Design review of a minibinder against a Thermoflavifilum rhodanese domain

The site on this rhodanese domain-containing protein from Thermoflavifilum poses a mixed chemical problem. It is mostly loops, with prolines and cysteines lying among charged and polar side chains, so a binder has to cover nonpolar surface while satisfying the polar groups around it.

Target sequence: MQQKMWKFSLLISLALIGSLWISSCGQSASHEPWTAAELLSPDTLAAWVMHPEQSPHPIILDVGPAGVIPGARELGPAHEAEGMAHLKSTLSQLPKNSLVVIYCGCCPFSKCPNVRPAFRLVKQMGFTHARLLNLSDNLKKDWIDKGYPIENP

Starting binder, 93 residues: MSAFLRRLRERLEEVDDERLREFLRVAAELFESYDVDYDPDNADNFVDFVERERRRGFSLDSLISYPGNMVGGEEGGYEAAKRYLREYLRRRR

The predicted pose of the binder on its target:
């Protein structure tokens, strides 16, 4: 009886401490339409672009006003109705298991008007393998200055 | 003035195209009025991209979406910034 009470008390205390730590670390990320697993690092996408014979073949969609990534489809800013319509039209023609990579090169995620409405649409349309390219600062710092491939240098 | 705006004002003076320099100065005024604050490398990203698109033959009118995206998201800052830049370009015909 005392040993069960001890284990129960420890489990409650650990759960409360764990809840506080989880809340502190994860709260800002949980508001995004993407999970951490849905973020694609720039070095991973760069490797796919540079070594297509040995890599997955993503469908790369530029949903912003700025883009240089080779093979990307330029759809225009998803914040605008025309860009959103182009995105929806493009996605409607793709199998739902397509490896779709979305990016916007103007702005960090915290300030970009395009990535959230775009990724919400992608998820709403049932794309289970979609990724957002993690340009946390901008296209120059996270892609171009890393020496990754660009279209029309 | 933020480090972003200081870098933008410094970087735009390196632009050889007078017409583009003036456009970038107006964009800097816009960013200041909206308290736009980014990492300084975003200033280089912005100027380098606009220079590249100008070399490709795009008009300044076609480029107003970029500074609009930097000003604001869904609260209407995007549209207000585009109107401001469009009005500037209209007056400078």
């Amino acid at each position: 009886m005392q040993q069960k009470m001890w284990k129960f008390s420890l489990l409650i205390s650990l759960a409360l401490i764990g809840s506080l730590w989880i809340s502190s670390c994860g709260q800002s990320a949980s508001h995004e339409p993407w999970t951490a697993a849905e973020l694609l690092s720039p070095d991973t996408l760069a490797a796919w672009v540079m070594h297509p014979e040995q890599s997955p073949h993503p469908i790369i969609l530029d949903v912003g006003p700025a883009g240089v990534i080779p093979g990307a489809r330029e759809l225009g800013p998803a914040h605008e109705a025309e860009g959103m319509a182009h995105l929806k039209s493009t996605l409607s023609q793709l199998p739902k298991n397509s490896l779709v990579v979305i990016y916007c090169g103007c702005c960090p995620f915290s300030k970009c008007p395009n990535v959230r409405p775009a990724f919400r649409l992608v998820k709403q349309m049932g794309f289970t393998h979609a990724r957002l390219l993690n340009l946390s600062d901008n296209l120059k710092k996270d892609w171009i200055d890393k020496g990754y491939p660009i279209e029309n240098p | 003035m933020s480090a972003f705006l200081r870098r933008l004002r410094e970087r735009l003076e390196e632009v050889d195209d007078e017409r583009l320099r003036e456009f970038l100065r107006v964009a800097a005024e816009l960013f200041e009025s909206y308290d736009v604050d980014y990492d300084p490398d975003n200033a280089d990203n912005f100027v380098d991209f606009v220079e590249r698109e100008r070399r490709r033959g795009f008009s300044l009118d076609s480029l107003i979406s970029y500074p609009g995206n930097m000003v604001g998201g869904e609260e209407g800052g995007y549209e207000a910034a585009k109107r401001y830049l469009r009005e500037y370009l209209r007056r400078r015909r």

All structures and binding outcomes here are computed, not measured. Each round mutates the baseline, the best design so far, and is compared with it.

Round 1 changes the binder's D to G at position 44 and Y to R at position 66, which is predicted to make it less potent. D44 in helix 3 rests against the target's K140, and Y66 in helix 4 against its P65 and C106. The variant has no reliable placement. Glycine can loosen a helix and arginine puts charge on a nonpolar patch, so either could be responsible.

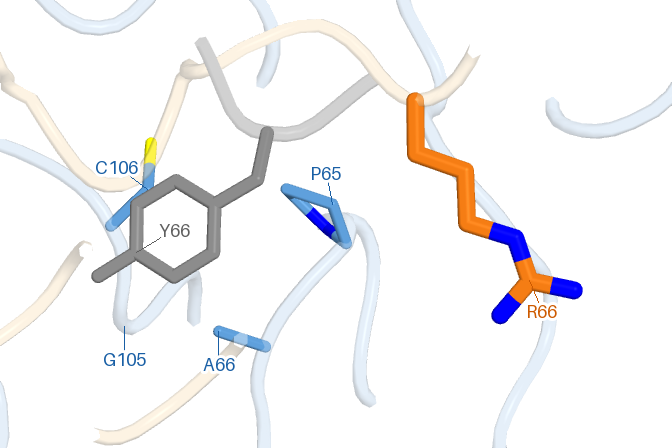
Y to R at position 66, overlaid on the earlier pose near target P65 and C106, with the old side chain gray, the new one orange and target residues blue. These views use one predicted model apiece and draw its polar contacts as dashes; the text goes by what most predictions agree on, which may be fewer bonds.

In round 2, E to K at position 53 boosts predicted affinity. The glutamate, in helix 3, has no consistent partner, whereas lysine forms a salt bridge with the target's E74. Opposite charges plausibly explain the gain, and K53 enters the baseline.

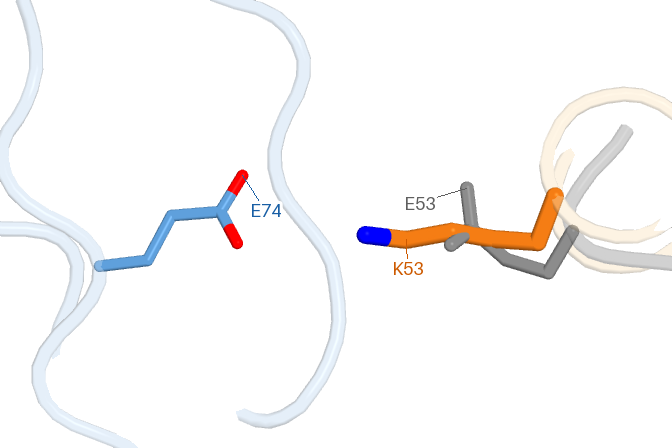
E to K at position 53, with target E74.

Were the binder to take on N to D at position 42 and N to E at position 45 in round 3, the predicted result would be a large loss of binding. In helix 3, N42 hydrogen-bonds to the target's N138, and N45 to the backbone of its G105, C106 and K140. The variant's pose is uncertain. Carboxylates cannot donate hydrogen bonds as amides do, a possible cost at either position.

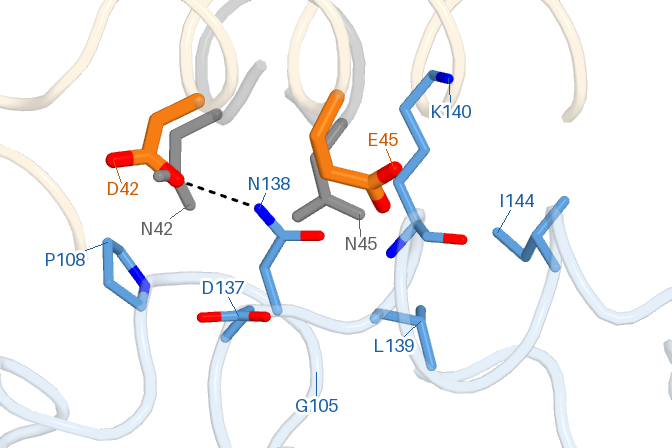
N to D at position 42 and N to E at position 45, near target G105, N138 and K140.

Round 4 pairs N to S at position 69 with K to I at position 82, and the computed call is improved binding. In this baseline, N69 in helix 4 touches the target's P65 and P113. Serine keeps these and restores the starting design's C106 contact and hydrogen bond to N114. In helix 5, isoleucine gives up K82's salt bridge with the target's E80. A better serine fit is plausible, though neither mutation is tested alone. Both carry forward.

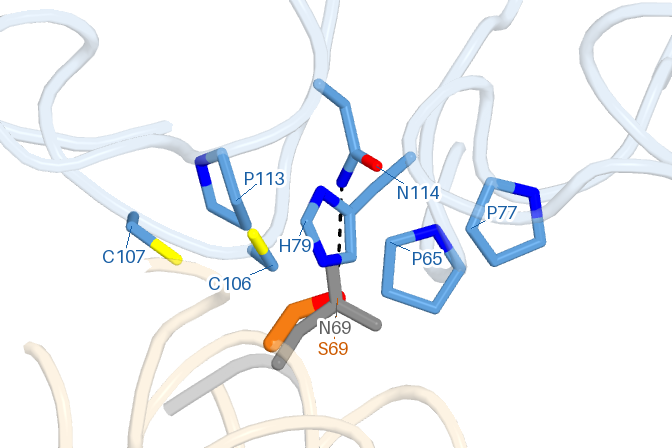
N to S at position 69, near target P65, C106, P113 and N114.

G to K at position 68, in round 5, is predicted to leave the binder far less potent. The helix 4 glycine makes no regular target contact, and the lysine variant cannot be placed confidently. The contacts do not explain this loss.

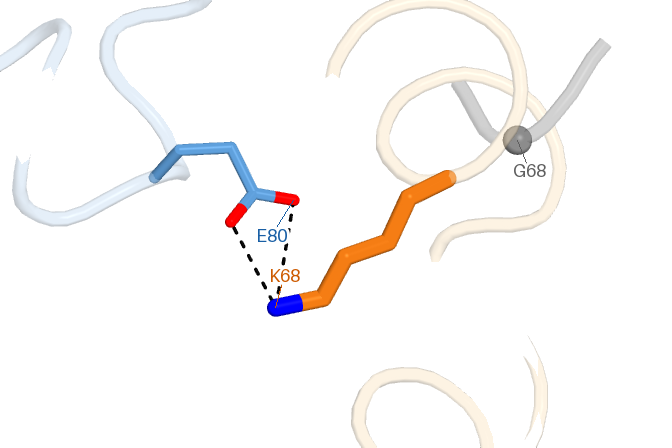
G to K at position 68, with target E80.

In round 6, Y to F at position 38 with N to H at position 42 compromises modelled affinity. In its loop, F38 lies against the target's P108 and K111 just as tyrosine does. H42 keeps the N138 contact and adds a hydrogen bond to the target's C106 backbone, so the contacts offer no clear cause.

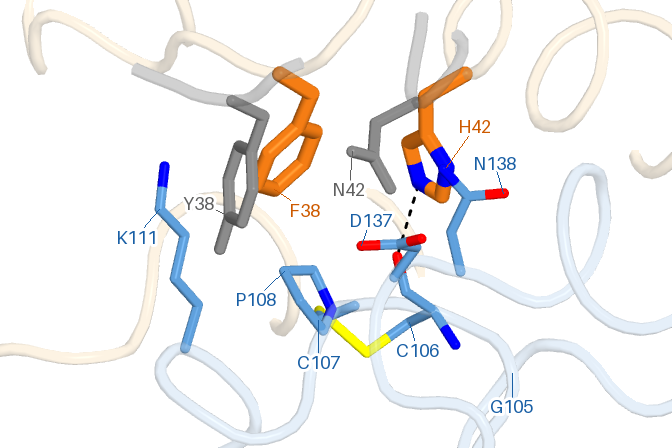
Y to F at position 38 and N to H at position 42, near target C106, P108, K111 and N138.

Adopting D to E at position 41 and Y to Q at position 78 in round 7 would bring a steep predicted loss. D41 in helix 3 forms a salt bridge with the target's K141, while Y78 in helix 5 lies against its H79 and E80 and hydrogen-bonds to E80. No dependable pose emerges. The longer acid or the missing ring could be at fault.

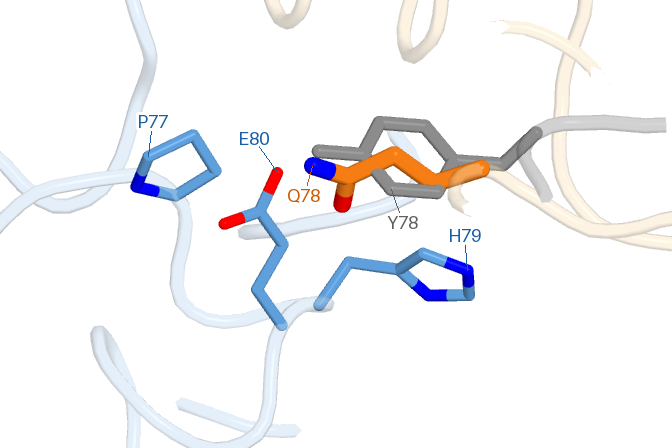
Y to Q at position 78, overlaid on the earlier pose near target P77, H79 and E80.

Round 8 is Y to H at position 66, and the computed call is greatly weakened binding. Tyrosine covers the target's P65, A66 and C106, while the histidine variant has no trustworthy pose. This patch seems to prefer a larger, less polar ring, consistent with round 1.

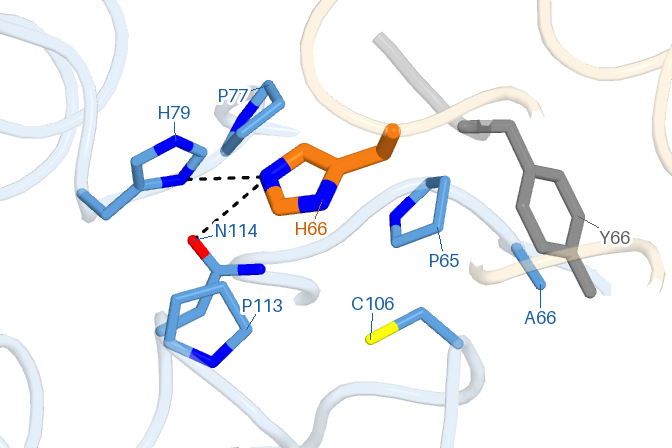
Y to H at position 66, near target P65, A66 and C106.

In round 9, S to I at position 69 renders the binder far less potent in the prediction. Serine sits among the target's P65, C106 and P113 and hydrogen-bonds to N114. The variant's placement is unresolved, but isoleucine cannot make that bond, and its branched side chain probably crowds the space.

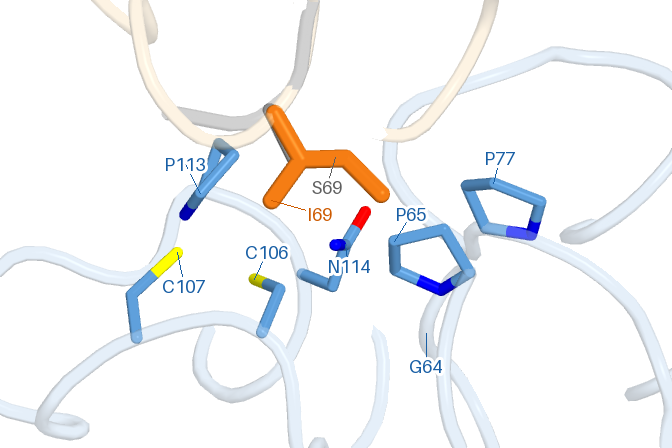
S to I at position 69, overlaid on the earlier pose near target P65, C106, P113 and N114.

Round 10's mutation, D to N at position 41, leaves predicted affinity about the same. The salt bridge with the target's K141 gives way to a hydrogen bond with its N138, suggesting that charge is dispensable here if another polar contact replaces it. The baseline keeps D41.

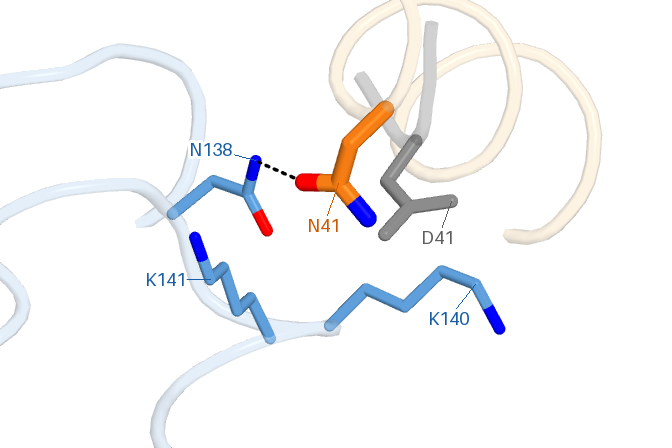
D to N at position 41, near target N138 and K141.

With D to M at position 41 in round 11, the expected result would be a large loss of binding. The variant yields no credible pose. Methionine is longer and nonpolar, and can replace neither aspartate's salt bridge nor asparagine's hydrogen bond, which likely accounts for the drop.

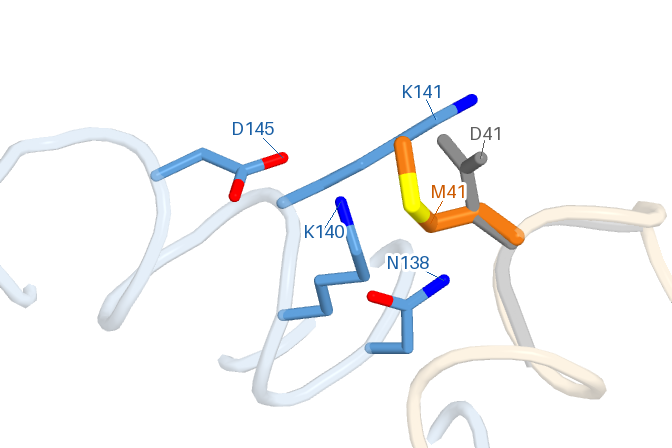
D to M at position 41, overlaid on the earlier pose near target N138, K140 and K141.

For round 12, Y to I at position 78, the computed call is much weaker binding. Isoleucine still touches the target's H79 and reaches P113, but loses both the packing and the hydrogen bond with E80. Together with round 7, this suggests a need for tyrosine's combination of ring and hydroxyl.

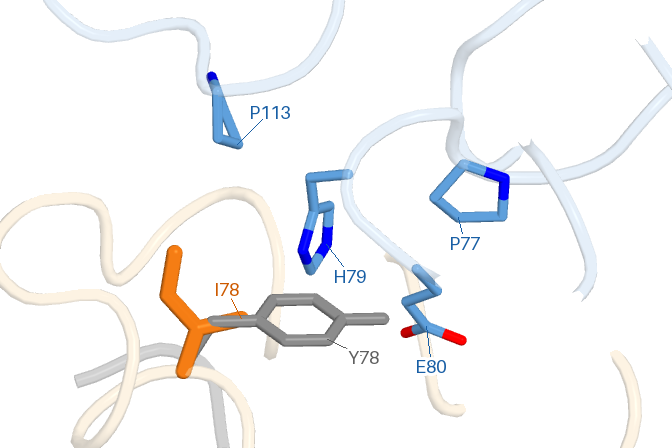
Y to I at position 78, near target H79, E80 and P113.

Round 13 makes N to H at position 42 alone, which is predicted to render the binder far less potent. Asparagine simply rests on the target's N138. Histidine also hydrogen-bonds to it and touches C107 and P108, and the binder's D41 gains a bond to N138. The added contacts do not explain the loss, though the ring may be too bulky. Histidine thus looks like the liability in round 6, where F38 may have softened its effect.

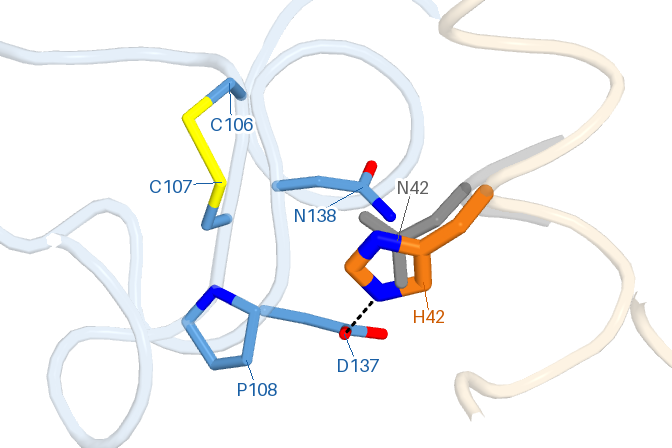
N to H at position 42, near target C107, P108 and N138.

In round 14, N to I at position 42 with M to F at position 70 severely compromises predicted affinity. N42 contacts the target's N138, and M70 in helix 4 only grazes its C106 and C107. The variant's pose is unclear. Extra nonpolar bulk at either position could be to blame.

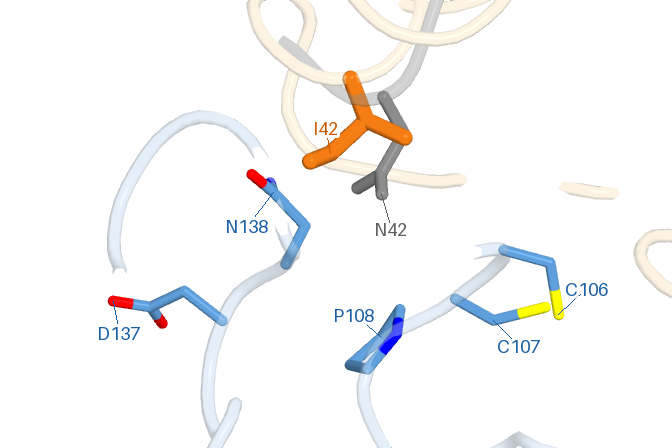
N to I at position 42, overlaid on the earlier pose near target C107, P108 and N138.

Taking on E to R at position 10 and D to Y at position 39 in round 15 would give a large modelled loss. Neither E10 in helix 1 nor the loop residue D39 has a persistent target contact in the baseline, and the variant cannot be reliably positioned. The cause remains open.

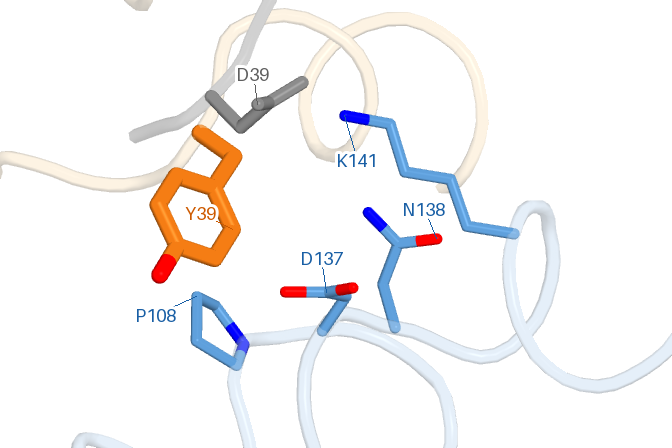
D to Y at position 39, near target D137, N138 and K141.

Round 16 combines D to S at position 41 with N to S at position 42, and the computed call is greatly improved binding. Both serines hydrogen-bond to the target's N138, and S41 touches K141 in place of the salt bridge. The binder's D39 now packs against the target's D137 and its E79 hydrogen-bonds to H79, while its D37 loses a backbone hydrogen bond to K111. Smaller polar side chains may let the surfaces settle together, though neither serine can be credited alone. Both are kept.

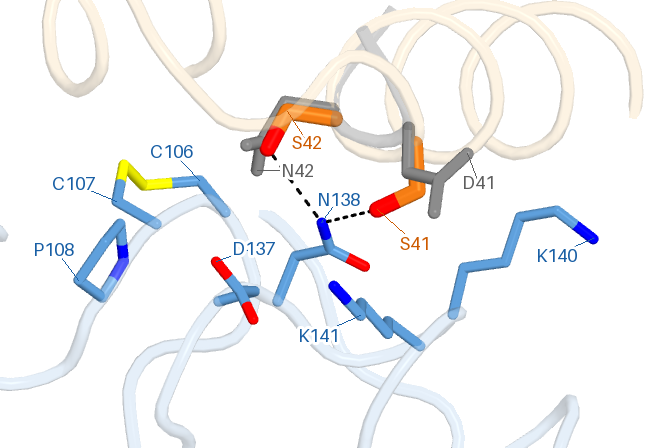
D to S at position 41 and N to S at position 42, near target N138 and K141.

This design is the best overall, with a confidently modelled interface and far better predicted binding than the start. It carries S41, S42, K53, S69 and I82.

Final binder: MSAFLRRLRERLEEVDDERLREFLRVAAELFESYDVDYDPSSADNFVDFVERKRRRGFSLDSLISYPGSMVGGEEGGYEAAIRYLREYLRRRR

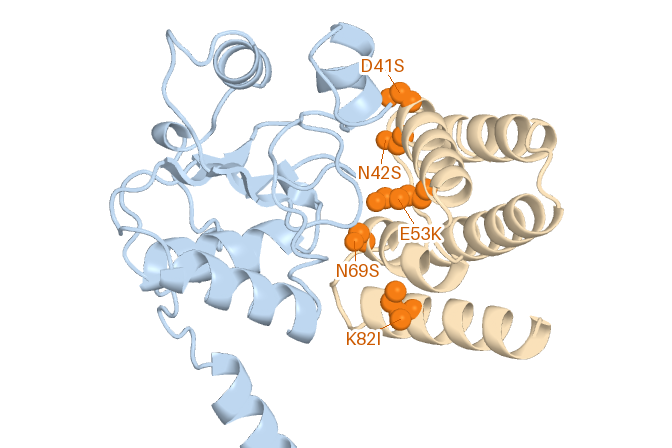
The whole final complex, with the target pale blue, the binder pale orange and side chains that differ from the start as orange spheres.

The predictions favor small polar side chains at binder positions 41 and 42, facing the target's N138, and at 69, facing N114. They favor tyrosine at 66, over the target's P65, A66 and C106, and at 78, against H79 and E80. Lysine is preferred to glutamate at 53, although its salt bridge is absent from the final model.

The binder's N45 bonds to the target's backbone, its Y38 covers P108 and K111, and its D39 pairs with K141 despite lying near the like-charged D137. These are reasonable to keep, though none is tested alone. The predictions argue against methionine at 41, histidine at 42 or 66, lysine at 68, and isoleucine at 69 or 78.